# Side-chain changes in a nanobody designed against zebrafish tbccd1

The target is TBCC domain-containing protein 1 (tbccd1) from Danio rerio.

Target sequence: PPGSRLVLMSQVCKQTLAKDSEKLNDVNIKLHRCSEAFIYLLSPLWSVTLDKCRNSTLVLGPVRTSVHIQSCENVRVVCVAGRLTIGGSFNCTIHSLTPTRPLLLPGNASLTLGPFHTQYPTLEDHMASAGLAVVPNLWNQPLLFGV

Starting nanobody, numbered sequentially rather than by an antibody scheme: QVQLQESGGGLVQPGSSLRLSCAASGFTFSKDWMHWVRQAPGKGPEWVSSIAGSGEITTYADSVKGRFSISRDNPSKTLYLQMNSLRPEDSAVYYCARTYEFVFHGSKYKVTFDYRGQGTQVTVSS

Predicted structure:
Amino acid sequence: PPGSRLVLMSQVCKQTLAKDSEKLNDVNIKLHRCSEAFIYLLSPLWSVTLDKCRNSTLVLGPVRTSVHIQSCENVRVVCVAGRLTIGGSFNCTIHSLTPTRPLLLPGNASLTLGPFHTQYPTLEDHMASAGLAVVPNLWNQPLLFGV
Amino acid sequence: QVQLQESGGGLVQPGSSLRLSCAASGFTFSKDWMHWVRQAPGKGPEWVSSIAGSGEITTYADSVKGRFSISRDNPSKTLYLQMNSLRPEDSAVYYCARTYEFVFHGSKYKVTFDYRGQGTQVTVSS
């Protein structure tokens, strides 16, 4: 069933990792302590958590529920997501398409937000699969909570 | 060198339509997302709409969704904004841009965007 599986990617370092397999469809992804990595997960995903990643670039297929970025440093994230939450992160850049207001938690510094700016051939099909095909983009209306 | 040149603005009555154009050169137009940004007197730049390089994905600010339509013609390297049902609050100088970002320092942020033209004035008044 959708959202029932977790894929943990821990300590992915100094490499480029690209996955577009249907086996990642509707999976929860946790990226933990990845560094100096370029990670492309080009499938419709259920949720994504980035925790304690540094000096990395992540390009995600559309995420049905949420992308949570916490305790990251010098990370670039490009995503389409139902919800976006960022906390405790320094020198990070997030370009997104999200129909909900991004939630900015305490501890962020030097955070850059911009509108979603990438494309790949199956992106529109993946957006439809994630229920995000025709939605407003609220990337520029963040909520600051406890800041 | 990157050049962007806006045109098509004017003085119109509420409810009218206008079509803005942006001629681009100096970069690979078809590979870049493009944006429309507007700035009213005494206000900061406001993001209006974005379109993918292919033209197949478009996004809009809530204040213009359903009334404005962004498009592009990659062979002629031209970006468009069709503005229907214009309201007085749409009055602004409109710019096309290659980037638009919020850069946060604590709870405060600054807007940056990559504009190169003079913009085109849209004034909606009775």

All structures and outcomes come from comparing computed models of the complex, and none is measured.

## CDR3 beside target Trp139

The first variant carries p.Tyr100Ile in CDR3, and predicted affinity decreases relative to the starting design, which remains the reference. Binder Tyr100 rests against target Trp139, whereas the isoleucine variant cannot be placed reliably on the target. A branched aliphatic side chain may be a poor substitute for a broad ring beside tryptophan.

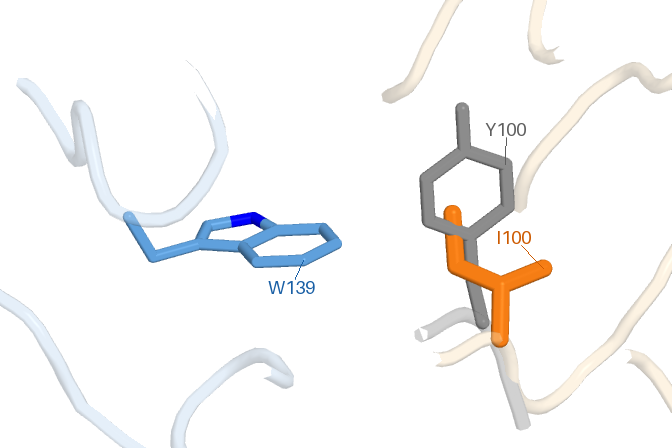
The p.Tyr100Ile site, with the old side chain in gray, the new one in orange and target Trp139 in blue. The close-ups each come from a single predicted structure, whose polar contacts are dashed; only those that persist from model to model count as bonds in the text.

## CDR2 beside target Gln119

With p.Ala52Asn, the nanobody is expected to be a weaker binder. Binder Ala52 only grazes target Gln119, and the variant has no dependable binding geometry. Asparagine offers hydrogen-bonding groups, but its amide may need more room than this position allows.

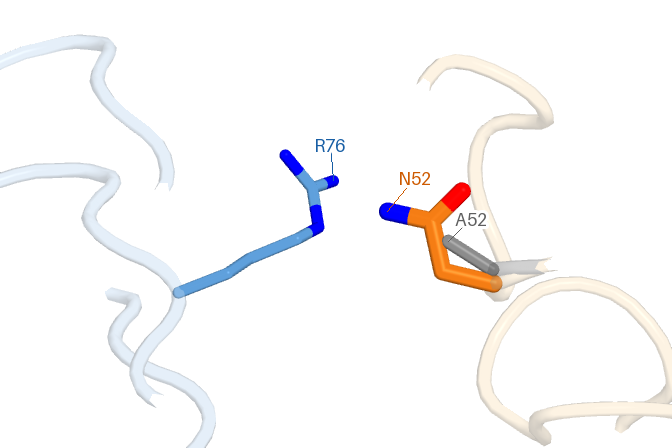
The p.Ala52Asn site with target Arg76, the old binder superimposed on the new pose.

The change p.Ala52His also lowers predicted affinity. Alanine's marginal contact with target Gln119 again gives way to an uncertain pose. Crowding by the imidazole ring is plausible, though no contact establishes it.

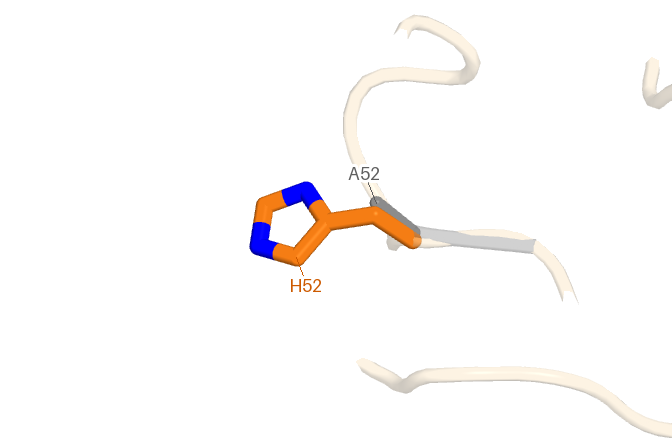
The p.Ala52His site, with the old binder superimposed on the new pose and no target residue near enough to draw.

For p.Ala52Ser, predicted affinity increases, and this variant becomes the reference. Binder Ser52 forms a hydrogen bond to target Gln119, which alanine scarcely reaches. Serine adds only a hydroxyl, so it probably supplies a polar partner where asparagine and histidine are too large.

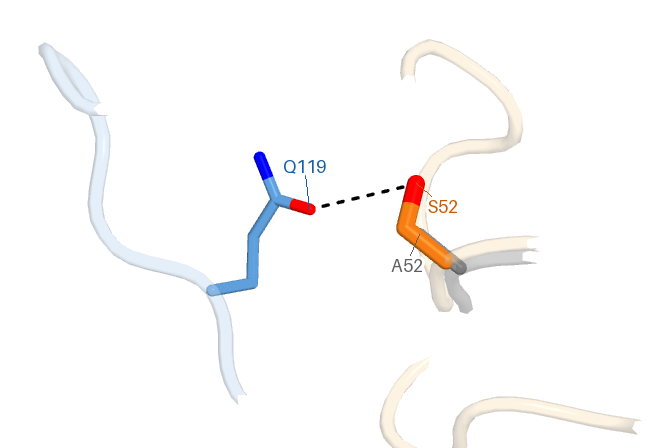
The p.Ala52Ser site with target Gln119.

## CDR2 and CDR3 across the target surface

Combining p.Glu56Gly in CDR2 with p.Phe102Ile in CDR3 raises predicted affinity, and both changes pass into the reference. Binder Glu56 lies near target Glu124, so glycine, which only brushes that residue, plausibly relieves repulsion between negative charges. Binder Ile102 retains phenylalanine's backbone hydrogen bond with target Leu113 and its packing against Trp139 and Asn140, but not its contact with Pro142.

Elsewhere, binder Val103 and His105 gain packing against target Thr112 and Ser110, respectively. Binder Ser52 loses its hydrogen bond to target Gln119, and binder Phe104 its packing against target Leu111. Neither change is tested alone, so neither can take the credit.

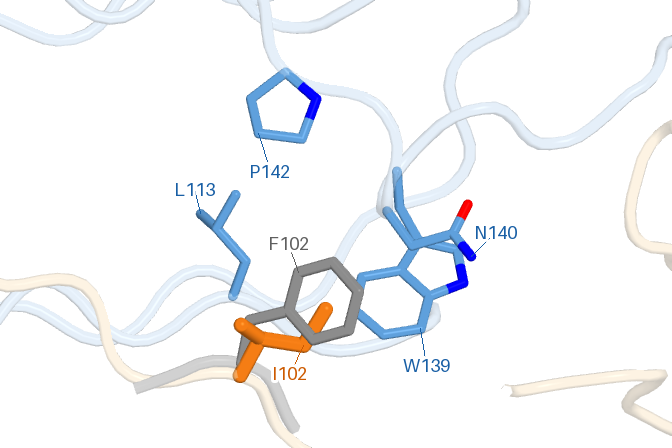
The p.Phe102Ile site with target Leu113, Trp139, Asn140 and Pro142.

A variant pairing p.Gly56Glu with p.His105Asn is expected to be a much weaker binder. In the reference, Gly56 lightly touches target Glu124 and binder His105 lies against target Ser110; the variant yields no trustworthy arrangement to compare. Renewed charge repulsion, loss of the histidine ring, or both could be responsible.

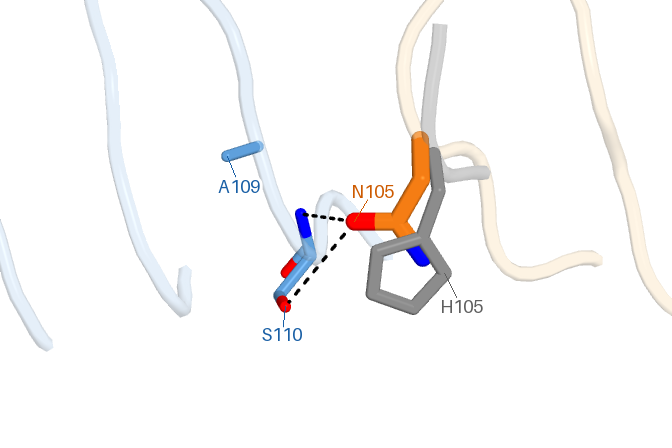
The p.His105Asn site with target Ala109 and Ser110.

With p.Gly106Trp in CDR3, predicted affinity decreases sharply. Binder Gly106 skims target Asn108, Leu144 and Val147, while tryptophan settles against target Ala109. The binder's framework also gains contacts: Trp47 packs against target Asn137, Tyr60 makes a backbone hydrogen bond with that residue, and Asp62 meets target Leu138. These gains do not explain the result. The loop may depend on a backbone shape that glycine adopts more easily.

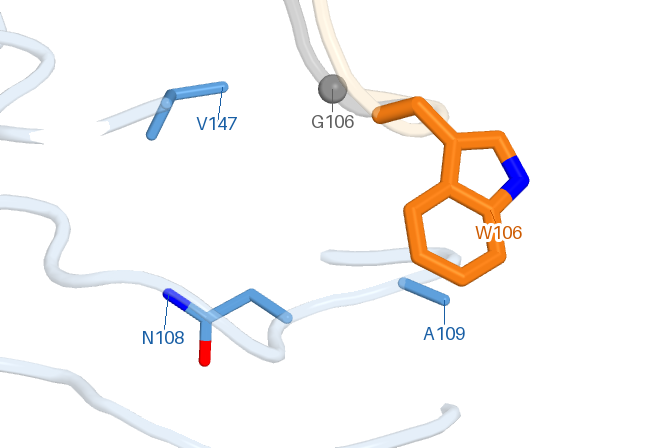
The p.Gly106Trp site with target Asn108, Ala109 and Val147.

The change p.Ile102Asp likewise brings a large decrease in predicted affinity. Binder Ile102 lies against target Trp139 and Asn140 and bonds to the backbone of target Leu113, but with aspartate the complex is too uncertain to assign contacts. Burying a carboxylate beside tryptophan would probably cost both hydration and nonpolar packing.

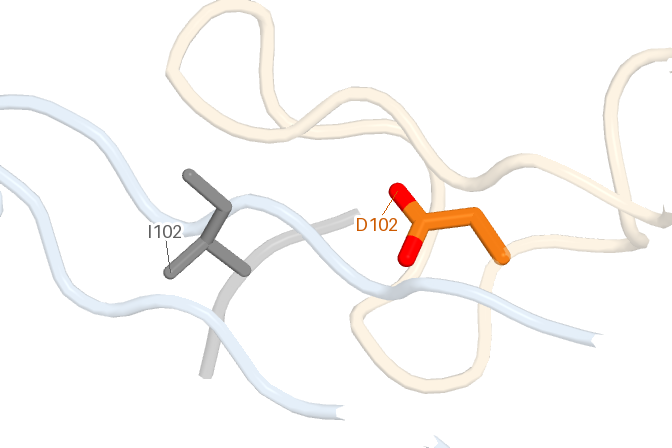
The p.Ile102Asp site, with the old binder overlaid on the new pose and no target residue within drawing range.

When p.Gly56Glu accompanies p.Gly106Met, the nanobody is expected to be a far weaker binder. Binder Glu56 again brings a negative charge near target Glu124, and binder Met106 replaces glycine's faint contacts with no persistent ones. Binder Ile57 stops packing against target Glu124, while binder His105 trades packing on target Ser110 for a hydrogen bond to its backbone.

A new hydrogen bond from the binder's Gly53 backbone to target Gln119, and packing of binder Tyr100 against target Pro115, apparently do not compensate. Repulsion and altered loop geometry are both plausible causes, but this variant cannot separate them.

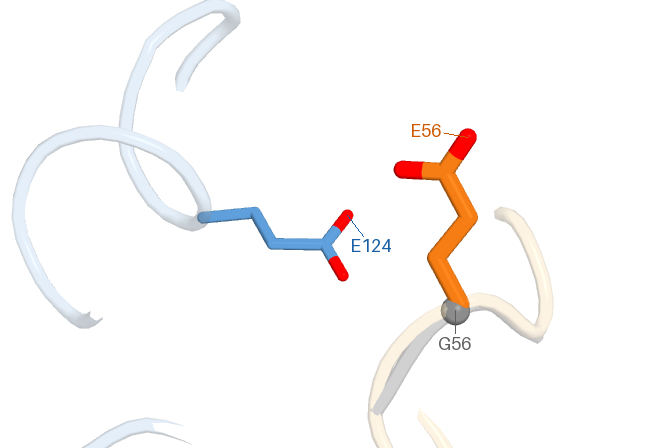
The p.Gly56Glu site with target Glu124.

## CDR3 along the target strand from Ser110 to Leu113

Introducing p.Val103Tyr lowers predicted affinity. Binder Val103 sits against target Thr112. Tyrosine contacts both target Ser110 and Thr112 and makes backbone hydrogen bonds with target Leu111 and Leu113, but the nanobody docks differently. The large ring may not fit the original arrangement, so the added local contacts need not mean a better interface.

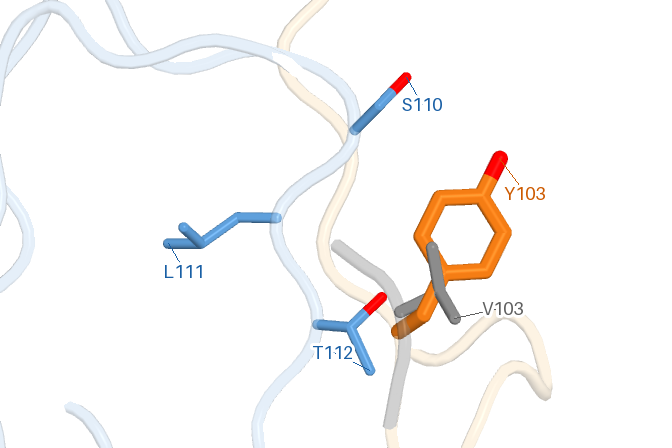
The p.Val103Tyr site with target Ser110, Leu111 and Thr112.

The p.Val103Thr variant is expected to be a stronger binder and becomes the reference. Where valine simply leans on target Thr112, threonine hydrogen-bonds to it and packs against target Ser110. Threonine keeps valine's branched shape with a hydroxyl in place of a methyl, which likely suits this polar face of the strand.

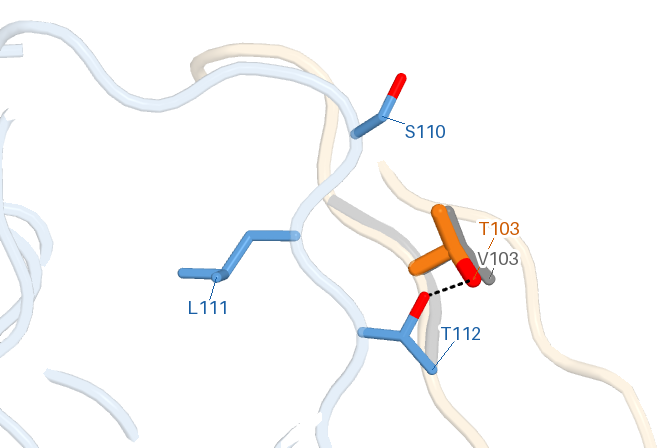
The p.Val103Thr site with target Ser110, Leu111 and Thr112.

After p.Thr103His, predicted affinity is about the same, so the reference keeps threonine. Histidine preserves a hydrogen bond to target Thr112 and packs there instead of on target Ser110. Binder Phe104 exchanges packing on target Leu104 for Leu111, and binder Ser107 reaches target Val147. The shared hydrogen bond may explain why histidine and threonine fare alike.

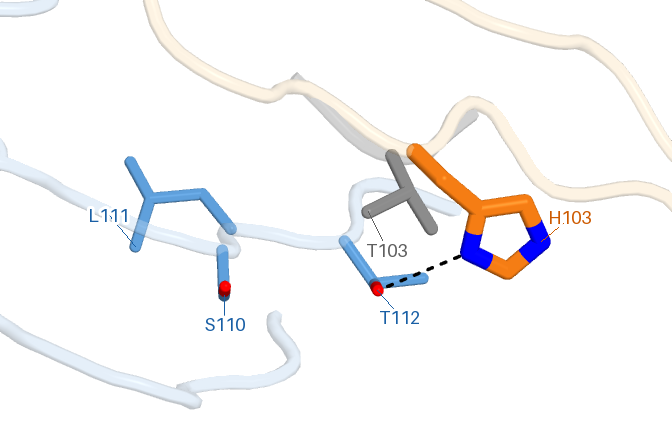
The p.Thr103His site with target Ser110, Leu111 and Thr112.

The change p.Ile102Tyr leaves predicted affinity essentially level and is not carried forward. Tyrosine reproduces isoleucine's backbone bond with target Leu113 and its packing against Trp139 and Asn140, although binder Phe104 loses its packing on target Leu104. Position 102 appears to accept either aliphatic or aromatic bulk.

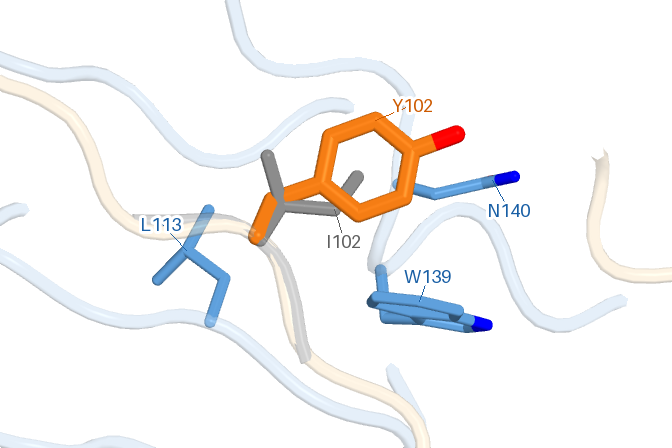
The p.Ile102Tyr site with target Leu113, Trp139 and Asn140.

## Aromatic residues of CDR1 and CDR3

Together, p.Trp33Lys in CDR1 and p.Tyr100Trp in CDR3 greatly decrease predicted affinity. Binder Trp33 covers target Phe116, His117 and Thr118 and hydrogen-bonds to the Thr118 backbone, whereas lysine holds no lasting contact. Binder Trp100 only grazes target Asn140, in place of tyrosine's packing against Trp139, and the nanobody adopts another pose. Loss of either aromatic contact could contribute.

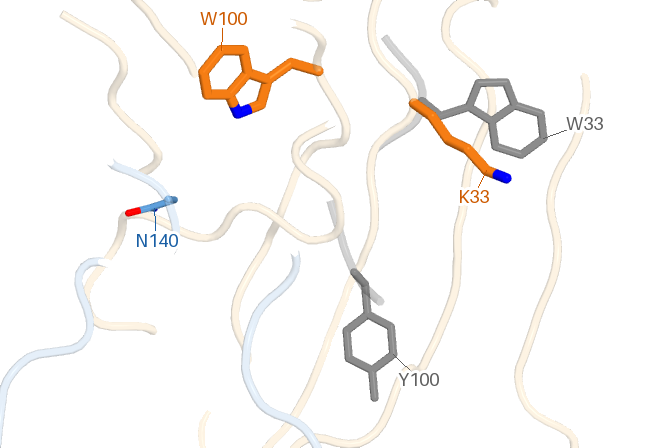
The p.Trp33Lys and p.Tyr100Trp sites with target Asn140, the old binder overlaid on the new pose.

## The whole interface

The best design overall carries p.Ala52Ser, p.Glu56Gly, p.Phe102Ile and p.Val103Thr. It is expected to be a much stronger binder than the start, and its interface is modelled with moderate confidence.

Final sequence: QVQLQESGGGLVQPGSSLRLSCAASGFTFSKDWMHWVRQAPGKGPEWVSSISGSGGITTYADSVKGRFSISRDNPSKTLYLQMNSLRPEDSAVYYCARTYEITFHGSKYKVTFDYRGQGTQVTVSS

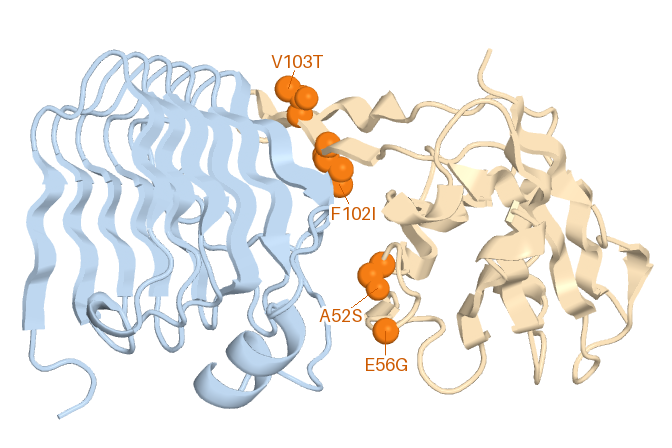
The final complex, with the target pale blue, the binder pale orange and side chains that differ from the start as orange spheres.

The predictions favor a CDR3 that pairs with the target's Ser110 to Leu113 strand through the backbones of binder residues 102 and 104. Position 102 suits a bulky uncharged residue such as isoleucine or tyrosine, and position 103 a hydrogen-bond partner for target Thr112, such as threonine or histidine. Binder Trp33 and Tyr100 are best retained against target Phe116 to Thr118 and Trp139, respectively.

Several unvaried binder residues also carry the modelled interface. Glu101 bonds to target His95, Phe104 lies among target Leu104, Leu113 and Pro142, and Ile57 rests on the target helix at Leu123 and Glu124.

In CDR2, the predictions favor a small serine at 52 and, on evidence from paired changes only, glycine over glutamate at 56. They disfavor asparagine or histidine at 52, isoleucine at 100, aspartate at 102, tyrosine at 103, and a bulky replacement for the binder's Gly106.